# Designing an antibody Fv against a putative pterin-4-alpha-carbinolamine dehydratase

The target is a putative pterin-4-alpha-carbinolamine dehydratase from Corynebacterium tapiri.

Target sequence: MPPRLRGMTAEDLGAFEEVDGLLVADFETTDFNQGVKFVVAIGEAADKADHHPDVLLAYNSVTVTLKSHDVDAITSRDHRMARTITELHSAL

Starting Fv, numbered sequentially along each chain: VH: QVQLQQSGDDLVKPGASVKLSCKASGYSFTTFLIDWIKQRPGQGLEWIGRIGYGYGTTYYNEIFKGKATLTVDISSSTAYIQLSSLSSEDSAVYFCARTIRAFSSIPYWGQGTSVTVSS VL: DIQMTQSPASLSASVGETVTITCRTSGDISGYLAWYQQKQGKSPQLLVYNANNLRDGVPSRFSGSGSVTQYTLKISSLQPEDFGNYYCQHGYNGLYTFGGGTKVEIK

In silico complex, binder last:
Amino acid sequence: MPPRLRGMTAEDLGAFEEVDGLLVADFETTDFNQGVKFVVAIGEAADKADHHPDVLLAYNSVTVTLKSHDVDAITSRDHRMARTITELHSAL
Amino acid sequence: QVQLQQSGDDLVKPGASVKLSCKASGYSFTTFLIDWIKQRPGQGLEWIGRIGYGYGTTYYNEIFKGKATLTVDISSSTAYIQLSSLSSEDSAVYFCARTIRAFSSIPYWGQGTSVTVSS
Amino acid sequence: DIQMTQSPASLSASVGETVTITCRTSGDISGYLAWYQQKQGKSPQLLVYNANNLRDGVPSRFSGSGSVTQYTLKISSLQPEDFGNYYCQHGYNGLYTFGGGTKVEIK
């Protein structure tokens, strides 16, 4: 299993890790409502970037999965979104 | 390479408590959720609960509330499970594991720690 | 709670045969089902996640299928290293539940 890779852009992927061809992150949250606020922020960023993750909202976590579906692979758009989402979580 | 290294096996007396450790390496500990799983000898797998390392938020299988307490020490990248009021039913192998919620599954497992409760 | 029934409890098969293991659930788990292999004295190893996604490094003779309440693990062309215990697991609502297990023995 690969660790988080820095080779695509030389930039940090934040909280995301490449697993089985996907960028994935499990973001801990304190309660469901903090998760809701986080998901709203993700949605706004995704629409601005025209690049949309899969998002699972649960009681104590928000899980985010990134891959460029049009090419069925991880791309630089995925890396940029990963950094953005990581920053959004840290700003909660 | 993600690795979860668990503490050595324990032999304990009924009524005592035990604290097992699970040290993570090969990834950023701050981005993962750690699950604990019990397996009694010759038996199947039983999910105990989950802890997030950042806020320490826990989520327990109801049958383990009061039995198991999950904690994390971020500075040492170590997760812990404390088992209280031990009885013969607590004799088992205890696994720590890193879950990936996007997969609703557990791709990384520690080697397990065997706890034996003897009279 | 969503109940899970794994069958059969055990099976014996010859090398080269195809076997199937089934998990049924009491409610719709939306494909959030995983399969694990556990050899004696070892930790479980993830084979399949989200019903039909094969984990990297797992031989292609393993495959998962199913939806809603019925899920199947298929092992084609059974090999000697495939004997051991197999478990299904669902993660619906963040609660993980394991099936009772299936012991696969090689004749």

All structures and outcomes here are computed rather than measured, so real binding may differ.

## Heavy-chain T57Y + I106L

Q: What does a larger CDR-H2 side chain do alongside a conservative CDR-H3 change?

A: Heavy-chain T57Y + I106L is predicted to improve binding and is carried forward. Threonine 57 hydrogen-bonds to target E28. Tyrosine gives up those bonds but still rests against target E28 and N60, and reaches the backbone of target T30 with a new hydrogen bond. Position 106 makes no steady contact either way, so the added reach is a plausible cause, though neither substitution is tested alone.

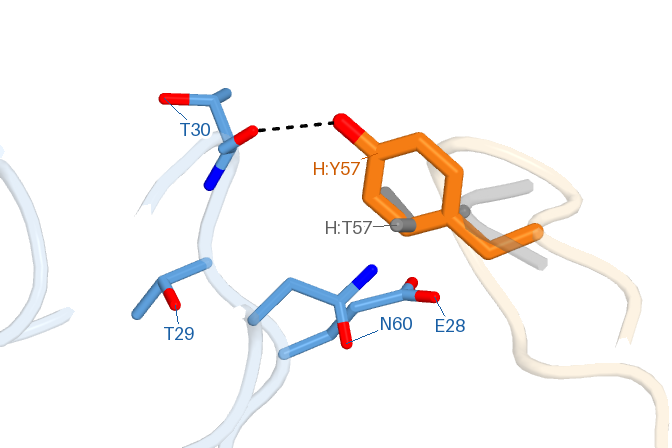
Heavy-chain T57Y, with the old side chain gray, the new one orange and target E28, T29, T30 and N60 blue. These views use one predicted model apiece and draw its polar contacts as dashes; only those that persist from model to model count as bonds in the text.

## Heavy-chain R101K

Q: How does lysine compare with arginine in CDR-H3?

A: Heavy-chain R101K leaves predicted binding about the same and is not kept. Arginine lies against target D26, S61 and T63, with a backbone hydrogen bond to D26. Lysine touches D26 and hydrogen-bonds to S61, suggesting that either long, positive side chain suits this acidic spot.

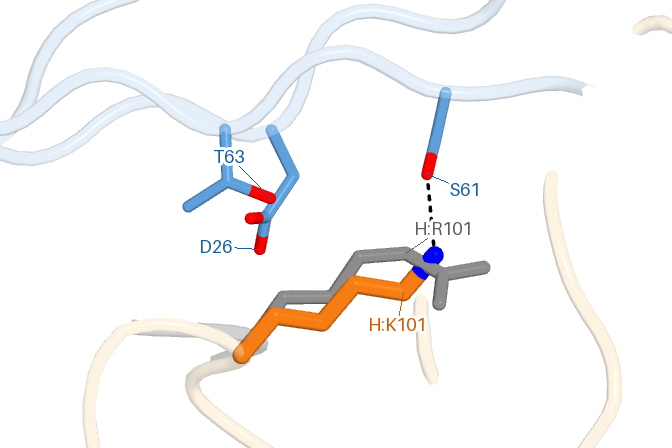
Heavy-chain R101K with target D26, S61 and T63.

## Heavy-chain Y27L + T30P and light-chain Y49P

Q: What follows from changing CDR-H1 and the light-chain framework together?

A: With heavy-chain Y27L + T30P and light-chain Y49P, the design is predicted to bind worse. Heavy-chain position 30 loses its contact with target A15, and position 27 no longer grazes target E17. Light-chain position 49 stays marginal at target D20. The prolines may also strain the backbone.

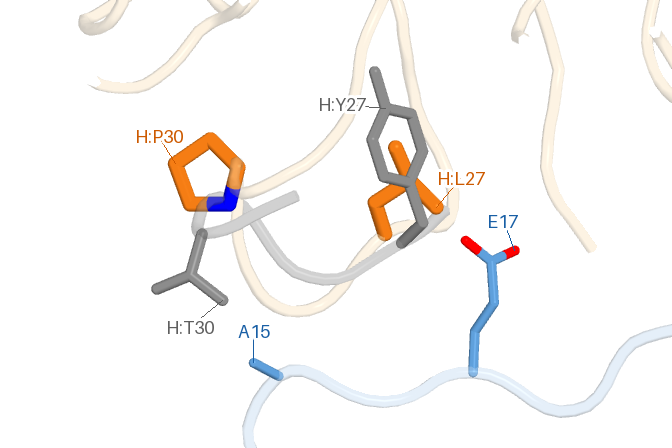
Heavy-chain Y27L + T30P with target A15 and E17.

## Heavy-chain Y27E + R101W

Q: How do an acid in CDR-H1 and a tryptophan in CDR-H3 fare?

A: Heavy-chain Y27E + R101W is far inferior by the score. No reliable bound arrangement emerges, so new contacts are unknown. Losing the positive charge beside target D26 while adding a negative one near target E17 probably suits this acidic surface poorly.

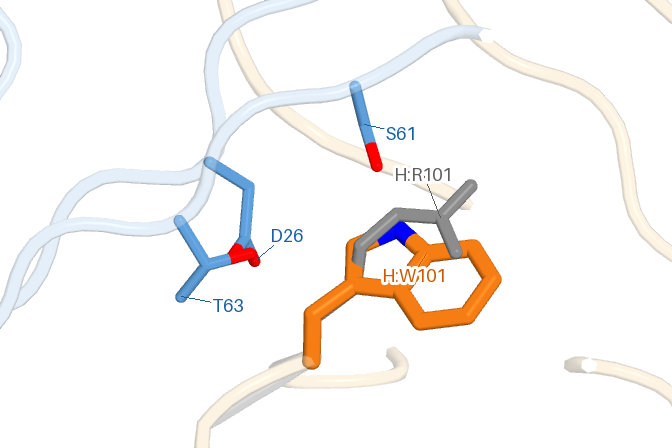
Heavy-chain R101W with target D26, S61 and T63.

## Heavy-chain T31N

Q: What does an amide do in CDR-H1?

A: Heavy-chain T31N is predicted to bind better and joins the best design so far. Threonine only brushes target A15 and D26, whereas asparagine hydrogen-bonds to the backbone of target G14 and sits against A15. Next door, heavy-chain F32 gains contacts with target E17, V24 and D26, although heavy-chain L33 and Y55 lose some. The longer polar side chain seems to anchor the loop.

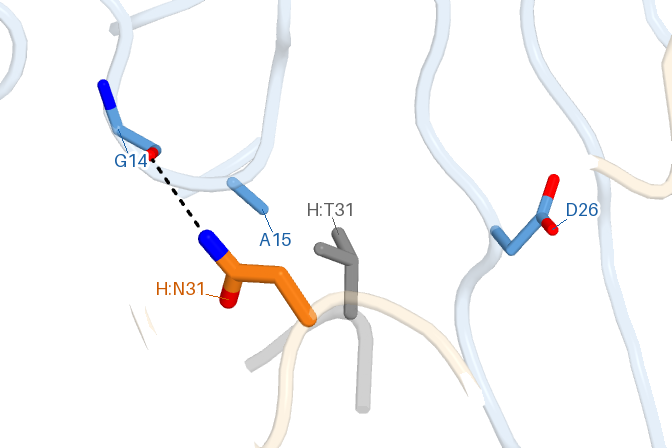
Heavy-chain T31N with target G14, A15 and D26.

## Heavy-chain Y55E + R101V

Q: What happens with glutamate in CDR-H2 and valine in CDR-H3?

A: Heavy-chain Y55E + R101V is predicted to impair binding greatly, and the antibody cannot be placed with confidence. Valine probably cannot span target D26, S61 and T63 as arginine does. Glutamate replaces a ring touching target T30 and may be repelled by target E28.

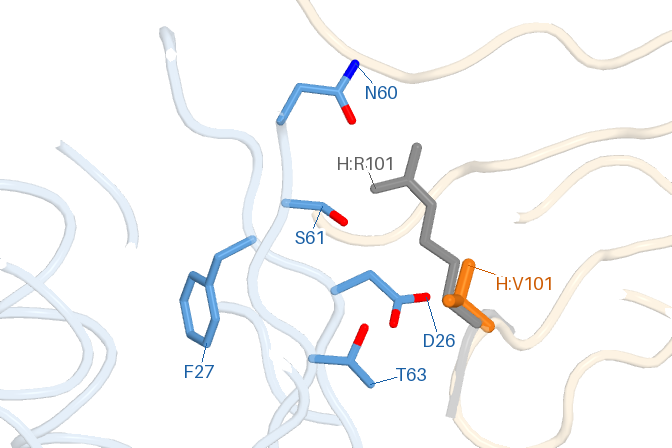
Heavy-chain R101V with target D26, S61 and T63.

## Heavy-chain A102I

Q: How does extra hydrophobic bulk affect CDR-H3?

A: Heavy-chain A102I is predicted to bind far worse. Alanine sits on target V24, but isoleucine meets target T63 instead. The antibody shifts, and heavy-chain F32 loses target V24 and D26. A side chain that branches close to the backbone may not fit here.

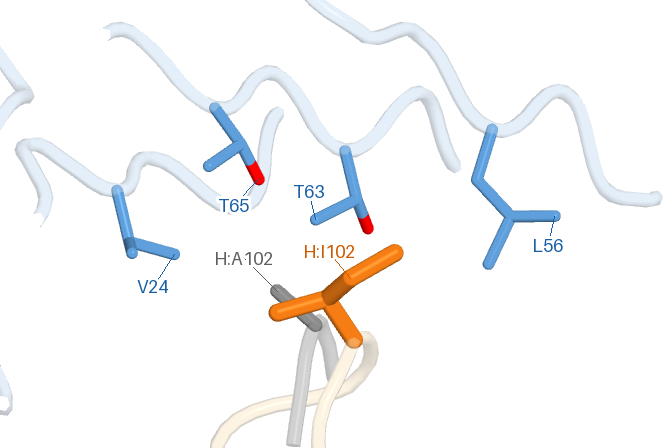
Heavy-chain A102I with target V24, T63 and T65.

## Heavy-chain Y53M

Q: What if a CDR-H2 ring becomes a flexible chain?

A: Heavy-chain Y53M is about level by the score and is set aside. Both residues merely skim target E28, so the ring appears to contribute little. Neighboring residues gain backbone hydrogen bonds to E28, while heavy-chain Y59 loses its bond to target N60.

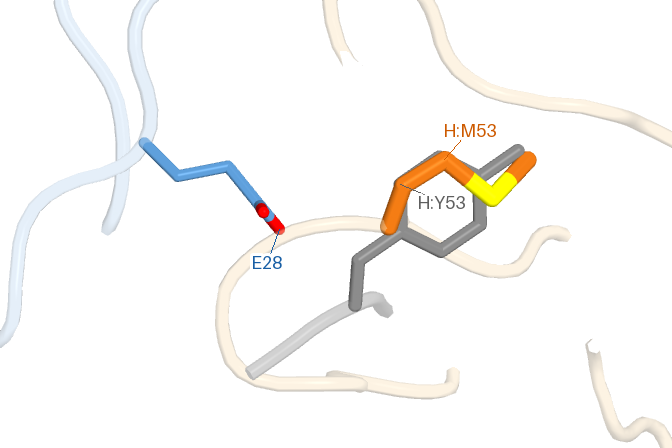
Heavy-chain Y53M with target E28.

## Light-chain R55S

Q: What is the effect of a small, neutral residue in CDR-L2?

A: Light-chain R55S is predicted to impair binding. Arginine forms a salt bridge with target D20, which serine hardly reaches. No other contact changes, so the lost charge pair is the likely cause.

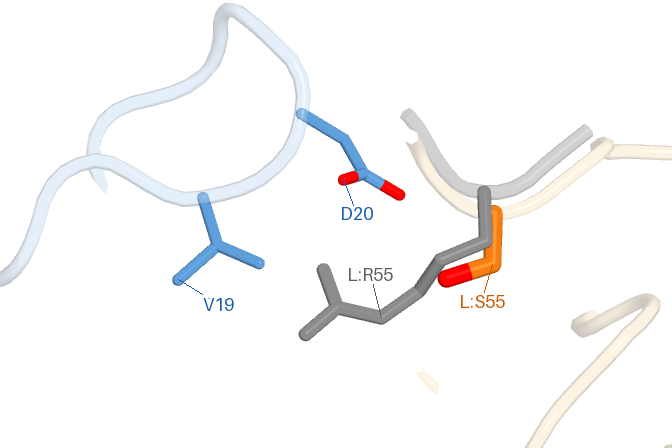
Light-chain R55S with target V19 and D20.

## Heavy-chain Y55F

Q: Does this CDR-H2 hydroxyl matter?

A: Heavy-chain Y55F makes little difference to predicted binding, so tyrosine stays. Tyrosine leans on target T30, while phenylalanine finds no lasting contact. Neither the hydroxyl nor that contact appears essential.

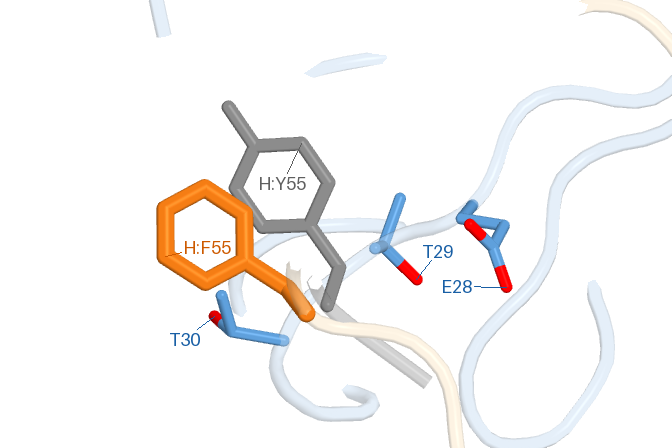
Heavy-chain Y55F with target E28, T29 and T30.

## Heavy-chain F32L + A102R and light-chain Y49N

Q: What comes of removing two rings and adding an arginine?

A: Heavy-chain F32L + A102R with light-chain Y49N roughly ties the best design so far by the score and is not adopted. Leucine loses the ring's contacts with target E17, V24, A25 and D26, and asparagine only grazes target D20. Arginine keeps target V24 and adds L22 and T65, perhaps compensating. Its fit suggests that shape, more than size, explains the isoleucine result at this position.

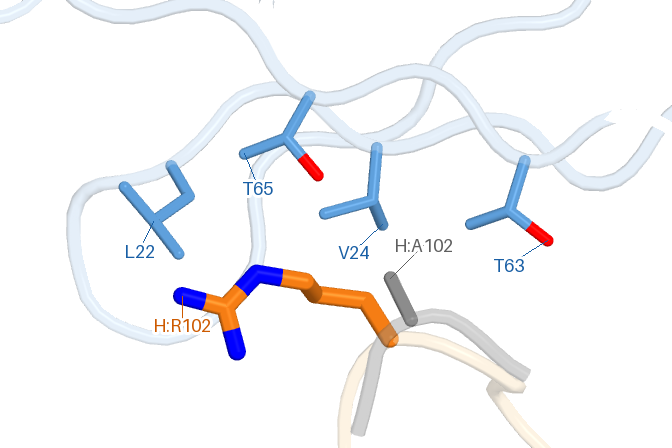
Heavy-chain A102R with target L22, V24 and T65.

## Heavy-chain L33Y and light-chain R55Y

Q: How do tyrosines fare in CDR-H1 and CDR-L2?

A: Heavy-chain L33Y with light-chain R55Y is predicted to bind much worse, and no trustworthy complex results. Tyrosine cannot reproduce arginine's salt bridge to target D20, and the other new ring may crowd target E28, where leucine rests.

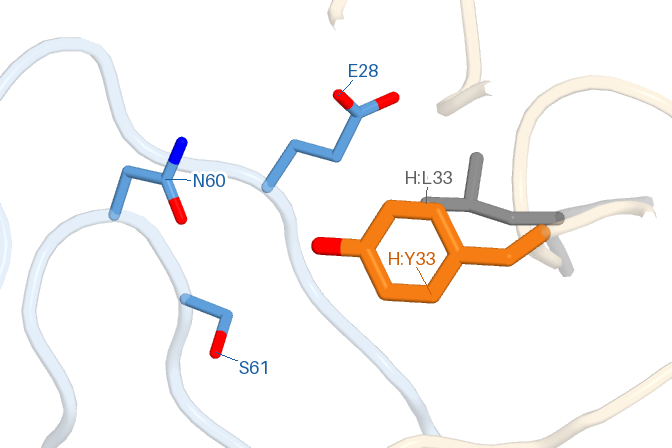
Heavy-chain L33Y, laid onto the earlier design's pose, with target E28, N60 and S61.

## Heavy-chain F32L + L33K and light-chain R55I

Q: What if a positive charge moves from CDR-L2 to CDR-H1?

A: Heavy-chain F32L + L33K with light-chain R55I is inferior by the score. Lysine gains a salt bridge to target D26, but isoleucine touches target D20 without pairing with its charge. Leucine 32 has no steady contact, and heavy-chain R101 loses its backbone hydrogen bond to D26. One new bridge apparently cannot cover these losses.

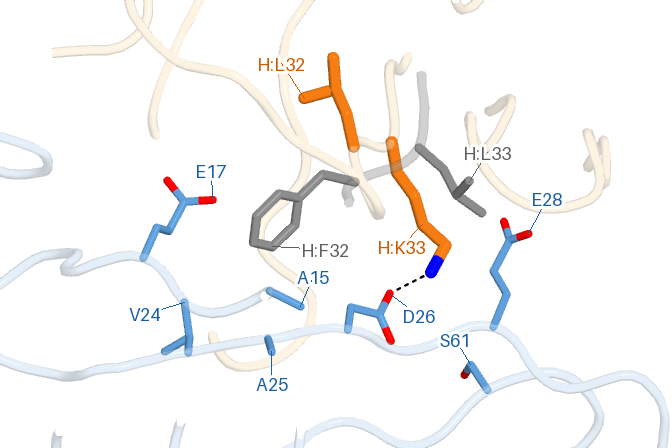
Heavy-chain F32L + L33K with target E17, V24, D26 and E28.

## Heavy-chain G56D and light-chain D56S

Q: What if an aspartate moves from CDR-L2 to CDR-H2?

A: Heavy-chain G56D with light-chain D56S is predicted to bind worse. Serine removes a like charge beside target D20 and keeps the backbone hydrogen bond there, which looks harmless. Suspicion falls on the new aspartate, which loses glycine's backbone hydrogen bond to target E28 and may repel it.

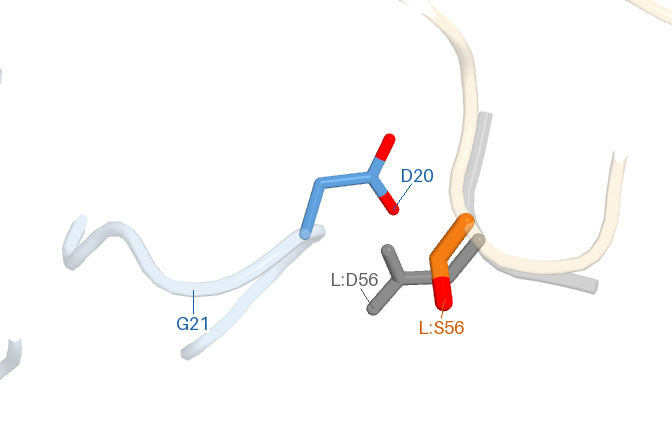
Light-chain D56S with target D20 and G21.

## Heavy-chain G56F + R98K and light-chain R55Y

Q: What follows when a glycine and two arginines are replaced?

A: Heavy-chain G56F + R98K with light-chain R55Y is predicted to impair binding severely, leaving the antibody's placement uncertain. The substitutions alter the salt-bridge partners of target E17 and D20 and put a ring where glycine bonds to target E28. Their separate effects are unknown.

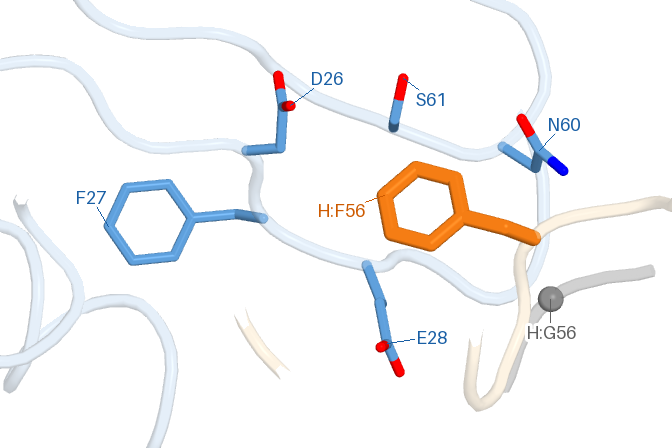
Heavy-chain G56F with target D26, E28 and N60.

## Heavy-chain F32Y + Y53E + R101V

Q: How does one substitution in each heavy-chain CDR play out?

A: By the score, heavy-chain F32Y + Y53E + R101V is far inferior, with no dependable structure to explain why. Removing arginine from target D26 and adding an acid near target E28 are plausible causes. The added hydroxyl might also disturb the closely packed ring at position 32.

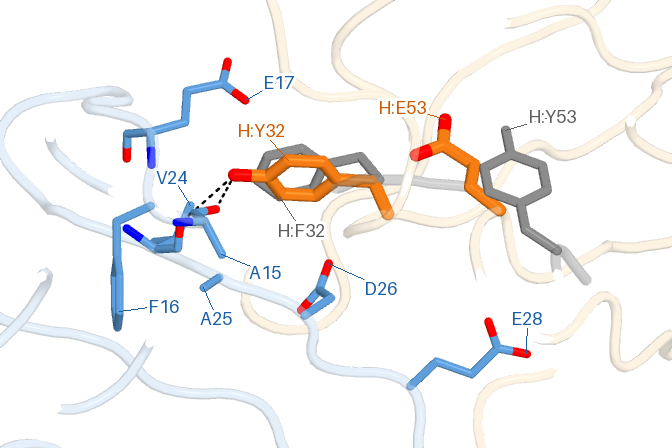
Heavy-chain F32Y + Y53E with target E17, V24, D26 and E28.

## Heavy-chain Y53T + Y55L + Y57R

Q: What happens when three CDR-H2 tyrosines are exchanged?

A: Heavy-chain Y53T + Y55L + Y57R is superior by the score and becomes the best design so far. Tyrosine 57, by now resting on target Y59, gives way to an arginine that hydrogen-bonds to the backbone of target T30 and touches target N60. Leucine 55 keeps T30 and adds packing and a backbone hydrogen bond at target E28, while position 53 remains peripheral. Positive charge near E28 may help too, but no single substitution can take the credit.

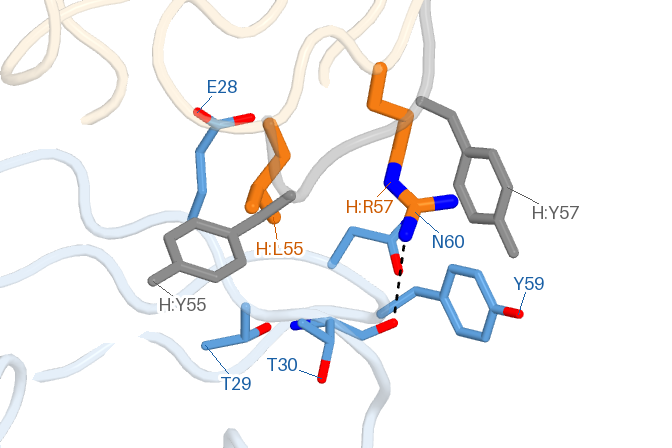
Heavy-chain Y55L + Y57R with target E28, T30, Y59 and N60.

## Heavy-chain G26V + S104R and light-chain Y49V

Q: What do substitutions around the rim of the interface do?

A: Heavy-chain G26V + S104R with light-chain Y49V is predicted to bind worse and is dropped. Valine 26 makes no steady contact, arginine 104 just brushes target L56, and light-chain position 49 lets go of target D20. Heavy-chain F32 also loses target E17, V24 and D26, possibly because replacing glycine reshapes CDR-H1.

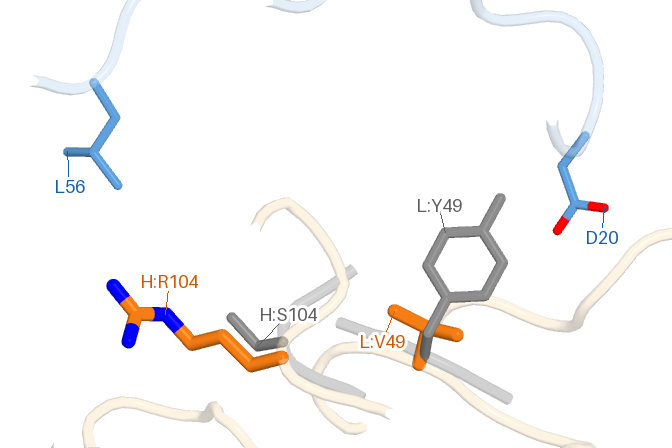
Heavy-chain S104R and light-chain Y49V with target D20 and L56.

## The final design: heavy-chain T31N + Y53T + Y55L + T57R + I106L

The best design overall is predicted to bind far better than the starting one, with moderate confidence in its modelled interface.

Final sequence: VH: QVQLQQSGDDLVKPGASVKLSCKASGYSFTNFLIDWIKQRPGQGLEWIGRIGTGLGRTYYNEIFKGKATLTVDISSSTAYIQLSSLSSEDSAVYFCARTIRAFSSLPYWGQGTSVTVSS VL: DIQMTQSPASLSASVGETVTITCRTSGDISGYLAWYQQKQGKSPQLLVYNANNLRDGVPSRFSGSGSVTQYTLKISSLQPEDFGNYYCQHGYNGLYTFGGGTKVEIK

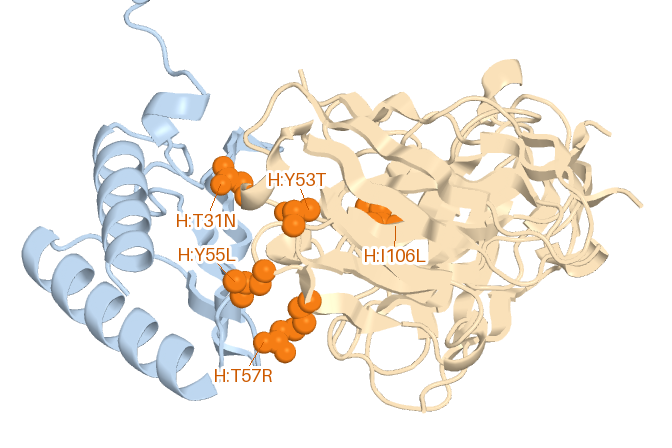
The final complex, with the target pale blue, the binder pale orange and side chains that differ from the start as orange spheres.

## What this target wants

The predictions favor positive side chains facing the target's acids: heavy-chain R98 at E17, light-chain R55 at D20, and arginine or lysine at heavy-chain 101 beside D26. Heavy-chain I100, A102 and F103 cover the hydrophobic target residues V19, L22 and V24, helped by the ring of heavy-chain F32. At the edges, the favored designs hydrogen-bond to target backbone, with heavy-chain N31 reaching G14 and heavy-chain R57 reaching T30, while CDR-H2 makes backbone hydrogen bonds with target E28.

The predictions disfavor isoleucine at heavy-chain 102 and losing the arginine at light-chain 55. On the weaker evidence of combined substitutions, they also argue against uncharged residues at heavy-chain 101, new acids in CDR-H1 or CDR-H2, and replacing heavy-chain G56.